Side-chain swaps in a minibinder against a cyclophilin TM1367-like protein

The starting design was an 83-residue helical minibinder, modelled with its second and third helices against a cyclophilin TM1367-like domain-containing protein from an unclassified Devosia.

Target sequence: MKLAIGPHTCTIDLLDDAAPQTVRGITRLLPLETVLGHAKFAGEELIFMIPEMFERENIVGSVAPGDVAYYPDRQTICIFYGDIVPFAKVGLVGKVSSGLDTLRRIGPSLWAQPCNITVSLEA

Starting binder: GVTDEEIERILKKSKTKNALLKELWKLYQSAEEEAEGEEEGSEEAKGLEKLRRVLRAVAKLPIGSTDPAAFARVVRRNLYENN

Structure prediction before any mutation:
């Protein structure tokens, strides 16, 4: 899965085996124009909303930098670019495979400057 | 909070889906900051959920959309109607 973030690109390897229903559901929505913004409460986390509800799959109690999760309560894809402890249960759906360093550099700026993104099936 | 005047300003100046999404996100983020410390189930929390619903509904519009009537219809339906 590829995110076009202004002049930047980020790729995410989706966990087809661990989260098959969520990955299939996300895939059906692509390509998608949406907004990437910063999470208010969870620390170093970027989010974008998706217009589909999925049941929780592959629920985890902790995350690491580069982890990508789905949070059904707000229907958001969560991209963790630093060390955080999520305050809610999330379903792990992917791992950043390229561009994590870019996300670390631009992530804090997305508080003030949210970014239009295109999410597509590539790489 | 979110006012009808602010929504109408956003609808009038947003010529593309991407412009609309960005303006609605900024409105949501500002509303989230104003609601900091408010309880779940409050009027502030309900307002935030409506804005999330609007953002999701606008995201479903076709890529590259430039139809202001569709923008207004989707936004008003999801902001002012119960469902």
């Amino acid at each position: 899965m590829k995110l076009a973030i202004g002049p930047h690109t980020c790729t995410i390897d989706l966990l087809d085996d661990a989260a098959p229903q969520t990955v299939r559901g996300i895939t059906r929505l692509l390509p998608l124009e949406t907004v990437l913004g910063h999470a208010k409460f969870a620390g170093e986390e970027l989010i974008f909303m998706i217009p589909e509800m999925f049941e929780r799959e592959n629920i985890v109690g902790s995350v690491a930098p580069g982890d990508v999760a789905y949070y059904p309560d707000r229907q958001t894809i969560c991209i963790f670019y630093g060390d955080i402890v999520p305050f809610a249960k999330v379903g792990l759906v992917g791992k950043v495979s390229s561009g994590l360093d870019t996300l670390r550099r631009i992530g804090p700026s997305l508080w003030a400057q949210p970014c239009n993104i295109t999410v597509s099936l590539e790489a | 909070g979110v006012t009808d005047e602010e929504i109408e300003r956003i609808l009038k100046k947003s010529k593309t889906k991407n412009a609309l999404l960005k303006e609605l996100w900024k409105l949501y983020q500002s509303a989230e900051e104003e609601a900091e410390g408010e309880e779940e189930g409050s009027e502030e929390a309900k307002g935030l959920e409506k804005l999330r619903r609007v953002l999701r509904a606008v995201a479903k519009l076709p890529i590259g959309s430039t139809d202001p009537a569709a923008f207004a219809r989707v936004v008003r339906r999801n902001l002012y109607e119960n469902n």

Helix 2 ran past target E33, V35, P114 and N116, with binder W25 reaching across to target I47 and M49. Helix 3 covered target M49 to P51 and R74, and the following loop met target P31 and E33. All structures and outcomes here are a model's predictions, with nothing measured at the bench. Each trial was compared with the parent sequence, the best design up to that point.

Trial 1 combined R56Y and K60L in helix 3, and computed binding went down sharply. The tyrosine traded target I50 for M49 and hydrogen-bonded to the R74 backbone, while the leucine stayed on target P51. Across the interface, binder Q29 lost its hydrogen bond to the target W111 backbone. Removing two positive charges may have mattered, but the swaps were not separated.

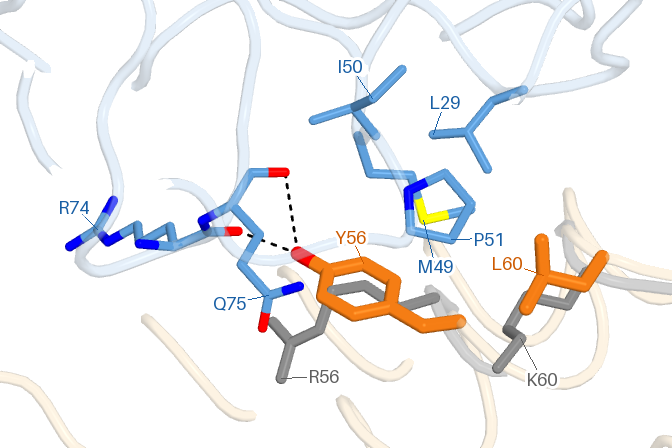
R56Y and K60L near target M49, P51, R74 and Q75, with old side chains gray, new ones orange and target residues blue. The close-ups each come from a single predicted structure, whose polar contacts are dashed; only those that persist from model to model count as bonds in the text.

Trial 2, K22R with I63T, was predicted to be strongly deleterious. In helix 2, the arginine added a hydrogen bond to target N116. In the loop, the threonine kept target E33 but gave up P31, so lost nonpolar contact is one possible cause.

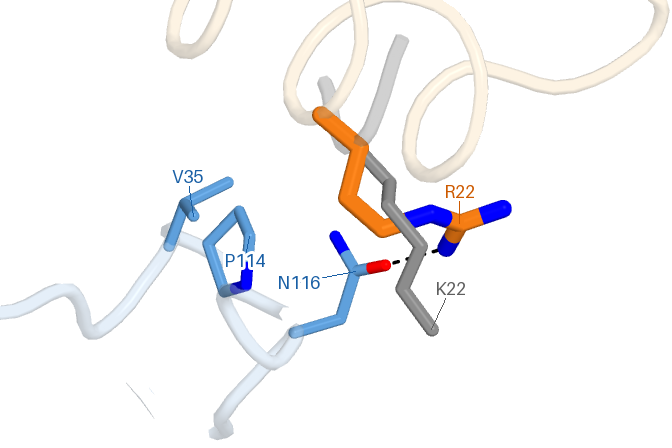
K22R beside target V35, P114 and N116.

In trial 3, K22L alone sent computed binding up. The lysine had lain against target N116, whereas the leucine settled on P114 and C115, a surface that probably suits a hydrocarbon better than a charged side chain. Binder K17 also gained a salt bridge to target E33. K22L entered the parent sequence.

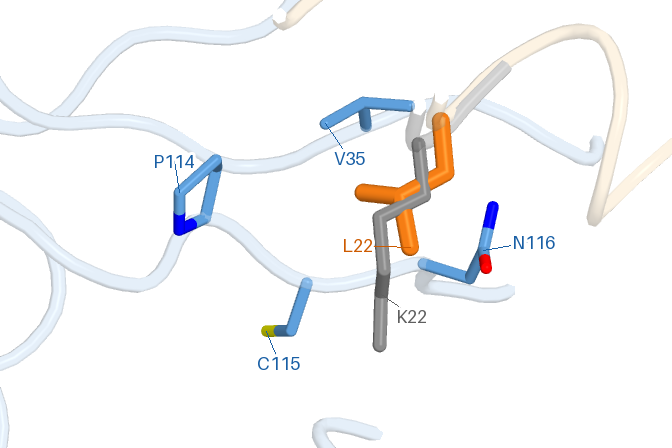
K22L with target V35, P114, C115 and N116.

Trial 4 made L22S, and computed binding fell steeply. The serine hydrogen-bonded to target N116 but left P114 and C115. That bond was apparently poor compensation for the leucine's packing.

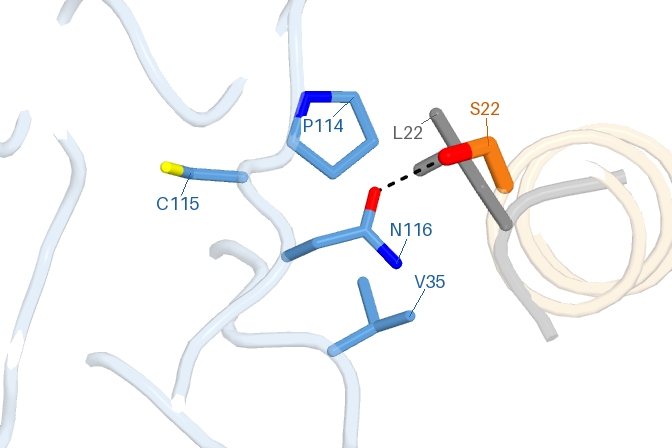
L22S near target P114, C115 and N116.

Trial 5 paired W25F with I63L and was predicted to be beneficial. The smaller ring in helix 2 kept target V35 and P114, released I47 and M49, and met G37, where the absence of a side chain lets a flat ring approach closely. The loop leucine added target L32 to P31 and E33. Either could have improved the fit, and both were carried forward.

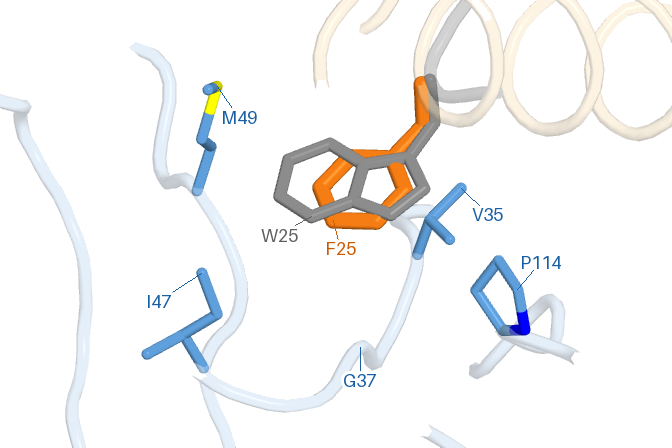
W25F among target V35, G37, I47, M49 and P114.

With Y28F and R52W in trial 6, computed binding went down. The phenylalanine in helix 2 shifted from target M49 to R74. The tryptophan in helix 3 kept target M49 and R74, reached T76 and hydrogen-bonded to the R74 backbone. It also removed a close pairing of positive charges, so these contacts do not readily explain the loss.

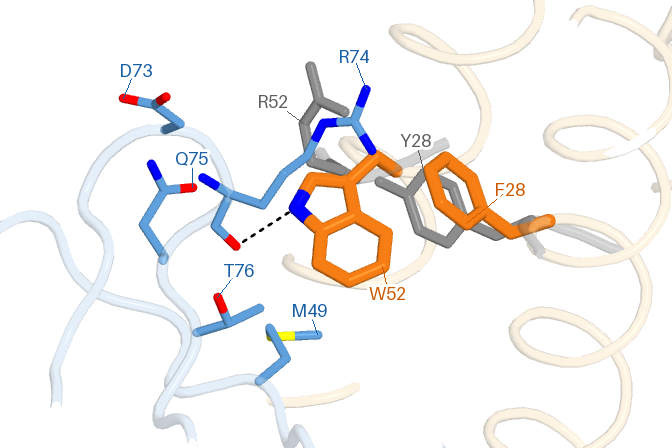
R52W and Y28F near target M49, R74 and T76.

Trial 7 tested R52D alone, which was predicted to be deleterious. An acid near target R74 looks attractive, but the short aspartate made no lasting contact, and the binder's own E33 lost a salt bridge to target K40. The arginine's reach onto target M49 and R74 seemingly outweighed any repulsion.

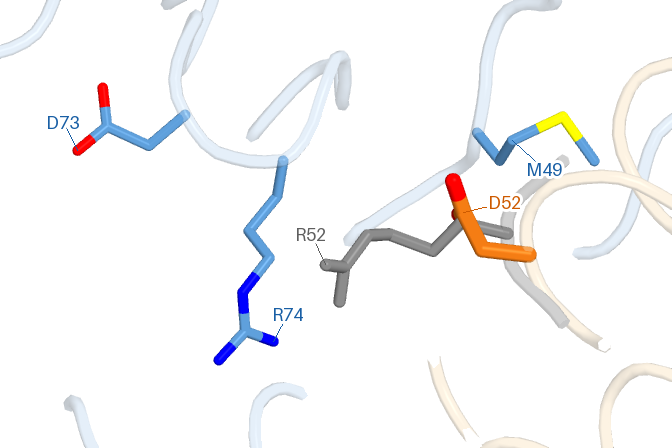
R52D beside target M49, D73 and R74.

L21F, in trial 8, lowered computed binding. This helix 2 side chain moved from target E33 to T34 and V35, and binder K17 stopped packing against target E33. A rigid ring may be too bulky here.

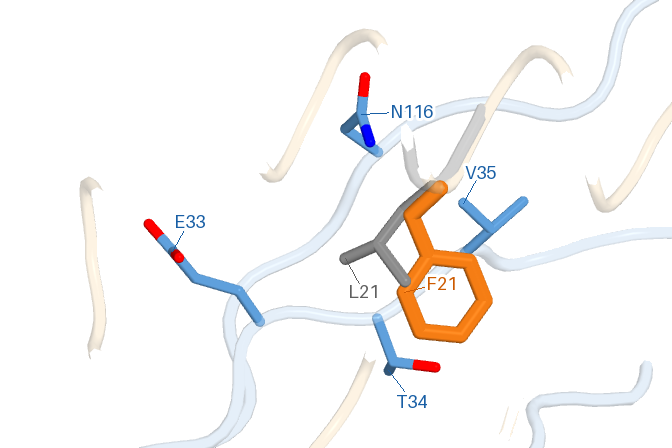
L21F near target E33, T34 and V35.

Trial 9 introduced N18Q and was predicted to be neutral. The longer amide in helix 2 reached target E33 and retained both the packing and the backbone hydrogen bond with target N116. A main-chain bond can survive a change of side chain, which may explain the tolerance.

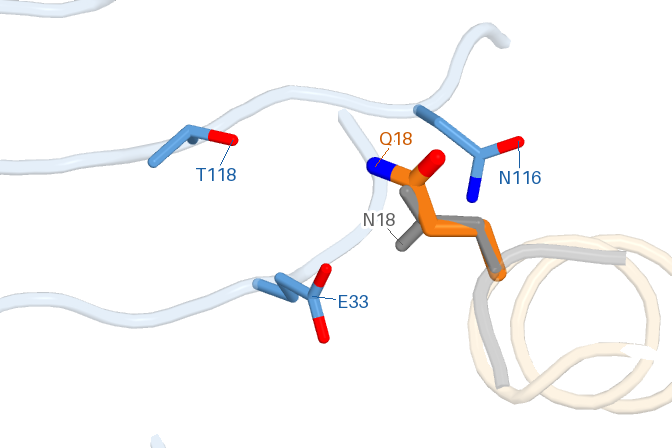
N18Q with target E33, N116 and T118.

In trial 10, L21I with K60R left computed binding about level. The isoleucine moved to target T34 and V35 just as the phenylalanine had, suggesting that shape mattered more than that shift. The arginine preserved the lysine's contact with target P51 and salt bridge to target E52, adding a hydrogen bond to the P51 backbone.

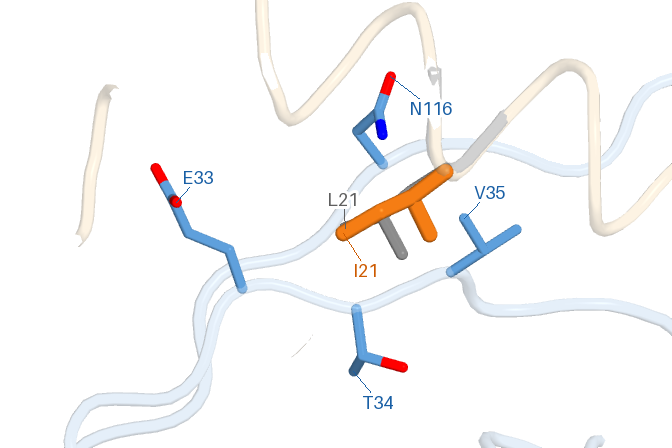
L21I beside target E33, T34 and V35.

P68E, in trial 11, was predicted to be neutral. Neither residue at this helix 4 position made steady contact with the target, so the added charge probably had little to act on.

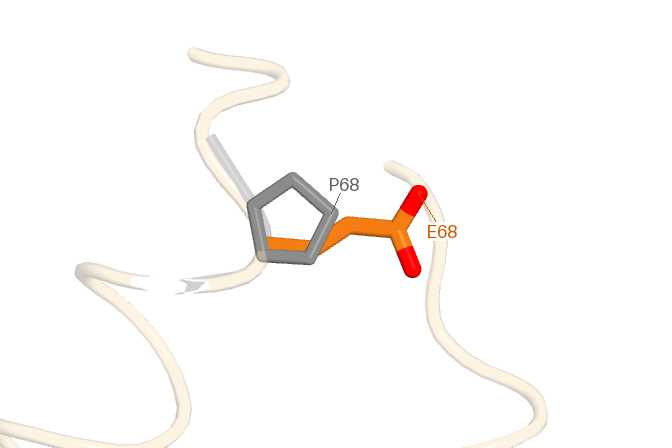
P68E, with no target residue close enough to draw.

Trial 12 brought E49R and A59M into helix 3, and computed binding rose. The alanine had touched only target P51, but the long, flexible methionine spread over L32, M49, I50 and P51. Filling that hydrophobic patch is the likelier explanation, since binder position 49 made no steady contact either way, although a charge effect cannot be excluded. Both swaps joined the parent sequence.

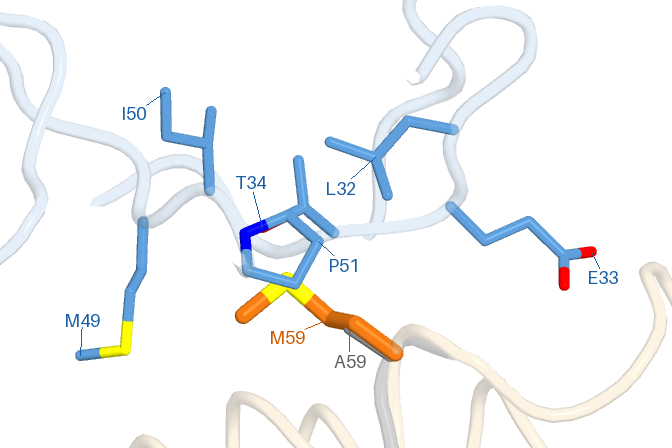
A59M against target L32, M49, I50 and P51.

Trial 13, L63I with F71M, barely moved computed binding. The isoleucine lay on target P31, L32 and E33, where the leucine had by then been touching just P31 and E33. Binder position 71, in helix 4, remained off the interface. The loop appeared to accept either isomer.

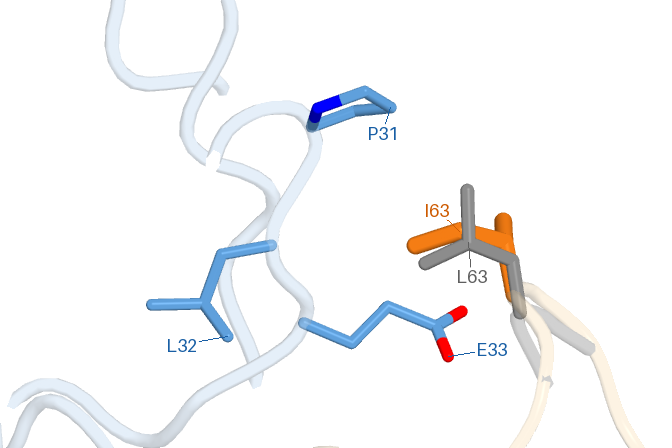
L63I with target P31, L32 and E33.

For L21R and L22V in trial 14, the prediction was strongly deleterious. The arginine formed a salt bridge with target E33 and a hydrogen bond with N116, but the shorter valine only grazed target P114 and its neighbours. That loss echoed L22S, though the arginine may have contributed too.

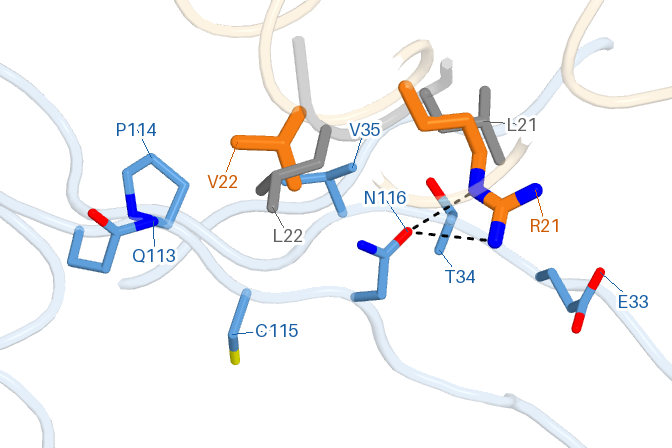
L21R and L22V near target E33, V35, P114 and N116.

Trial 15 made E36A, with essentially no change in computed binding. In the loop after helix 2, alanine touched target F41 as the glutamate had, so the carboxylate seemed dispensable.

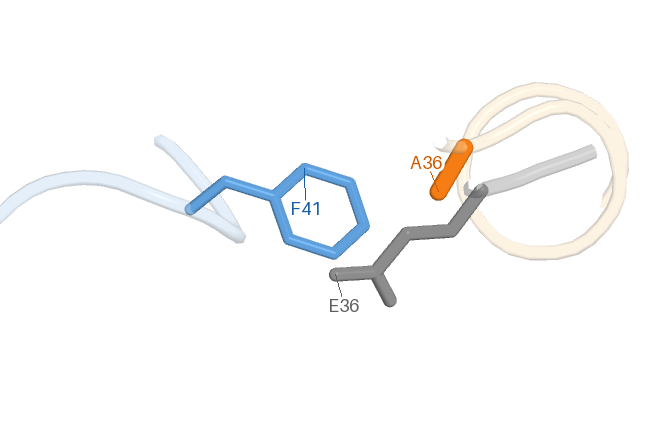
E36A beside target F41.

L22H, in trial 16, was predicted to be neutral. The histidine gave up target C115 but rested on P114 and N116 and hydrogen-bonded to the P114 backbone. A polar residue was therefore tolerated, perhaps because it still covered the proline.

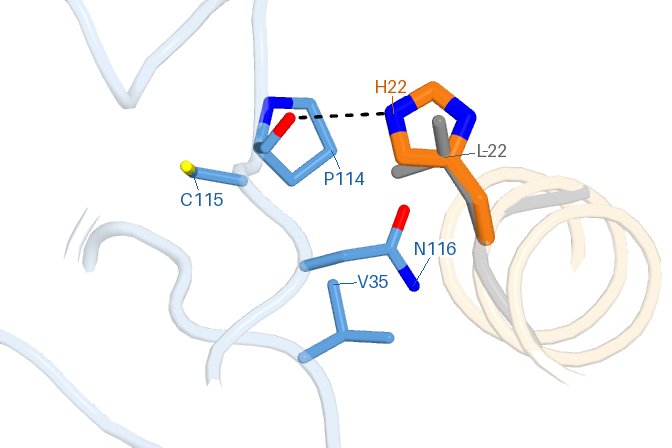
L22H near target P114, C115 and N116.

Trial 17 combined P62I and L63R, and computed binding declined. Binder position 62 only brushed target E33 before and after. The arginine kept target E33 without forming a salt bridge and lost P31, as the threonine had in trial 2. Removing the proline may also have loosened the loop.

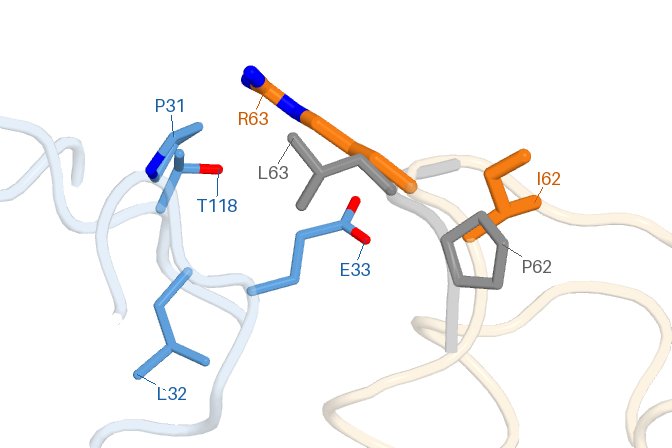
L63R and P62I near target P31, L32 and E33.

In trial 18, L22T with R52D was predicted to be deleterious. Like serine, the threonine exchanged target P114 and C115 for a hydrogen bond to N116. The aspartate lost target R74 and scarcely reached M49. R52D had already been unfavorable alone, leaving the threonine's share uncertain.

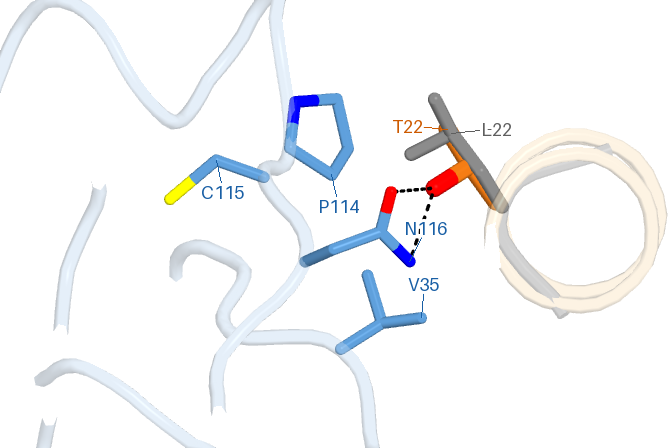
L22T with target P114, C115 and N116.

Trial 19 paired Q29W with M59R, and computed binding dropped steeply. The glutamine in helix 2 had hydrogen-bonded to the target H38 backbone and lain against K40, while the methionine had covered the patch around target I50. The variant could not be placed on the target with confidence, so its contacts are unknown. Charge on that hydrophobic patch and bulk at binder position 29 are both plausible causes.

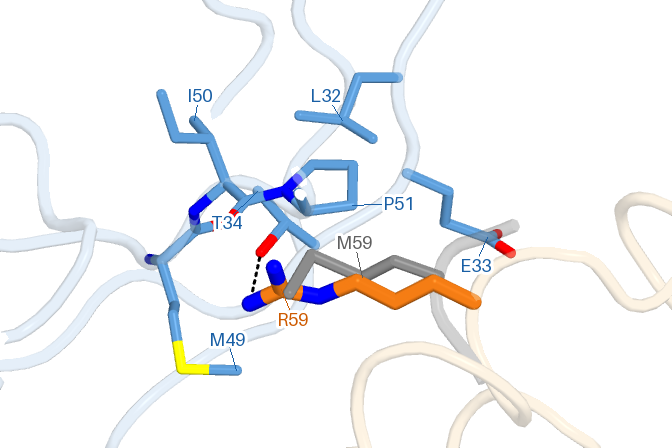
M59R near target L32, M49, I50 and P51.

The best design overall came from trial 12 and carried K22L, W25F, E49R, A59M and I63L. Its computed binding was far above that of the start, and its interface was predicted with confidence.

Final binder: GVTDEEIERILKKSKTKNALLLELFKLYQSAEEEAEGEEEGSEEAKGLRKLRRVLRAVMKLPLGSTDPAAFARVVRRNLYENN

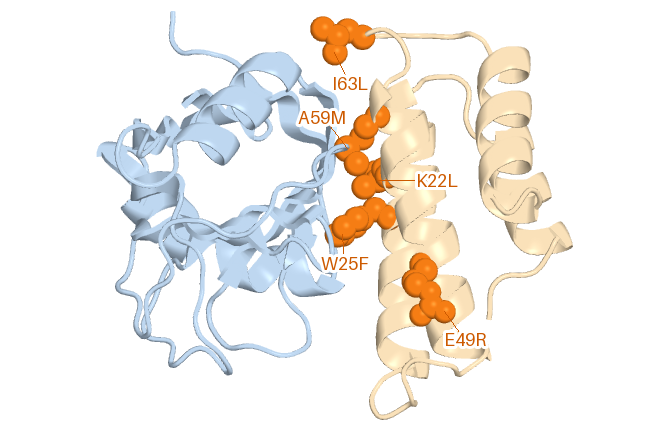
The final complex, with the target pale blue, the binder pale orange and side chains that differ from the start as orange spheres.

For this target, the predictions favor well-fitted nonpolar contacts. Binder position 22 should cover target P114, as leucine or histidine did. The other hydrophobic contacts came from phenylalanine at 25 on target V35 and G37, methionine at 59 on target L32 and M49 to P51, and leucine or isoleucine at 63 on target P31, though each was introduced alongside another swap. Binder position 21 suited a branched aliphatic residue, and 52 did best as arginine, reaching target M49 and R74. Around these, the favored design kept salt bridges from binder K17, E32 and K60 to target E33, R74 and E52, respectively, and hydrogen bonds from binder Q29 and R56 to target H38 and Q75.

The predictions argue against serine at binder position 22, phenylalanine at 21 and aspartate at 52. Less directly, they discourage other short residues at 22 and polar or charged ones at 59 and 63. Extra hydrogen bonds or salt bridges did not rescue computed binding where nonpolar packing had been lost, unless the side chain still covered the key surface.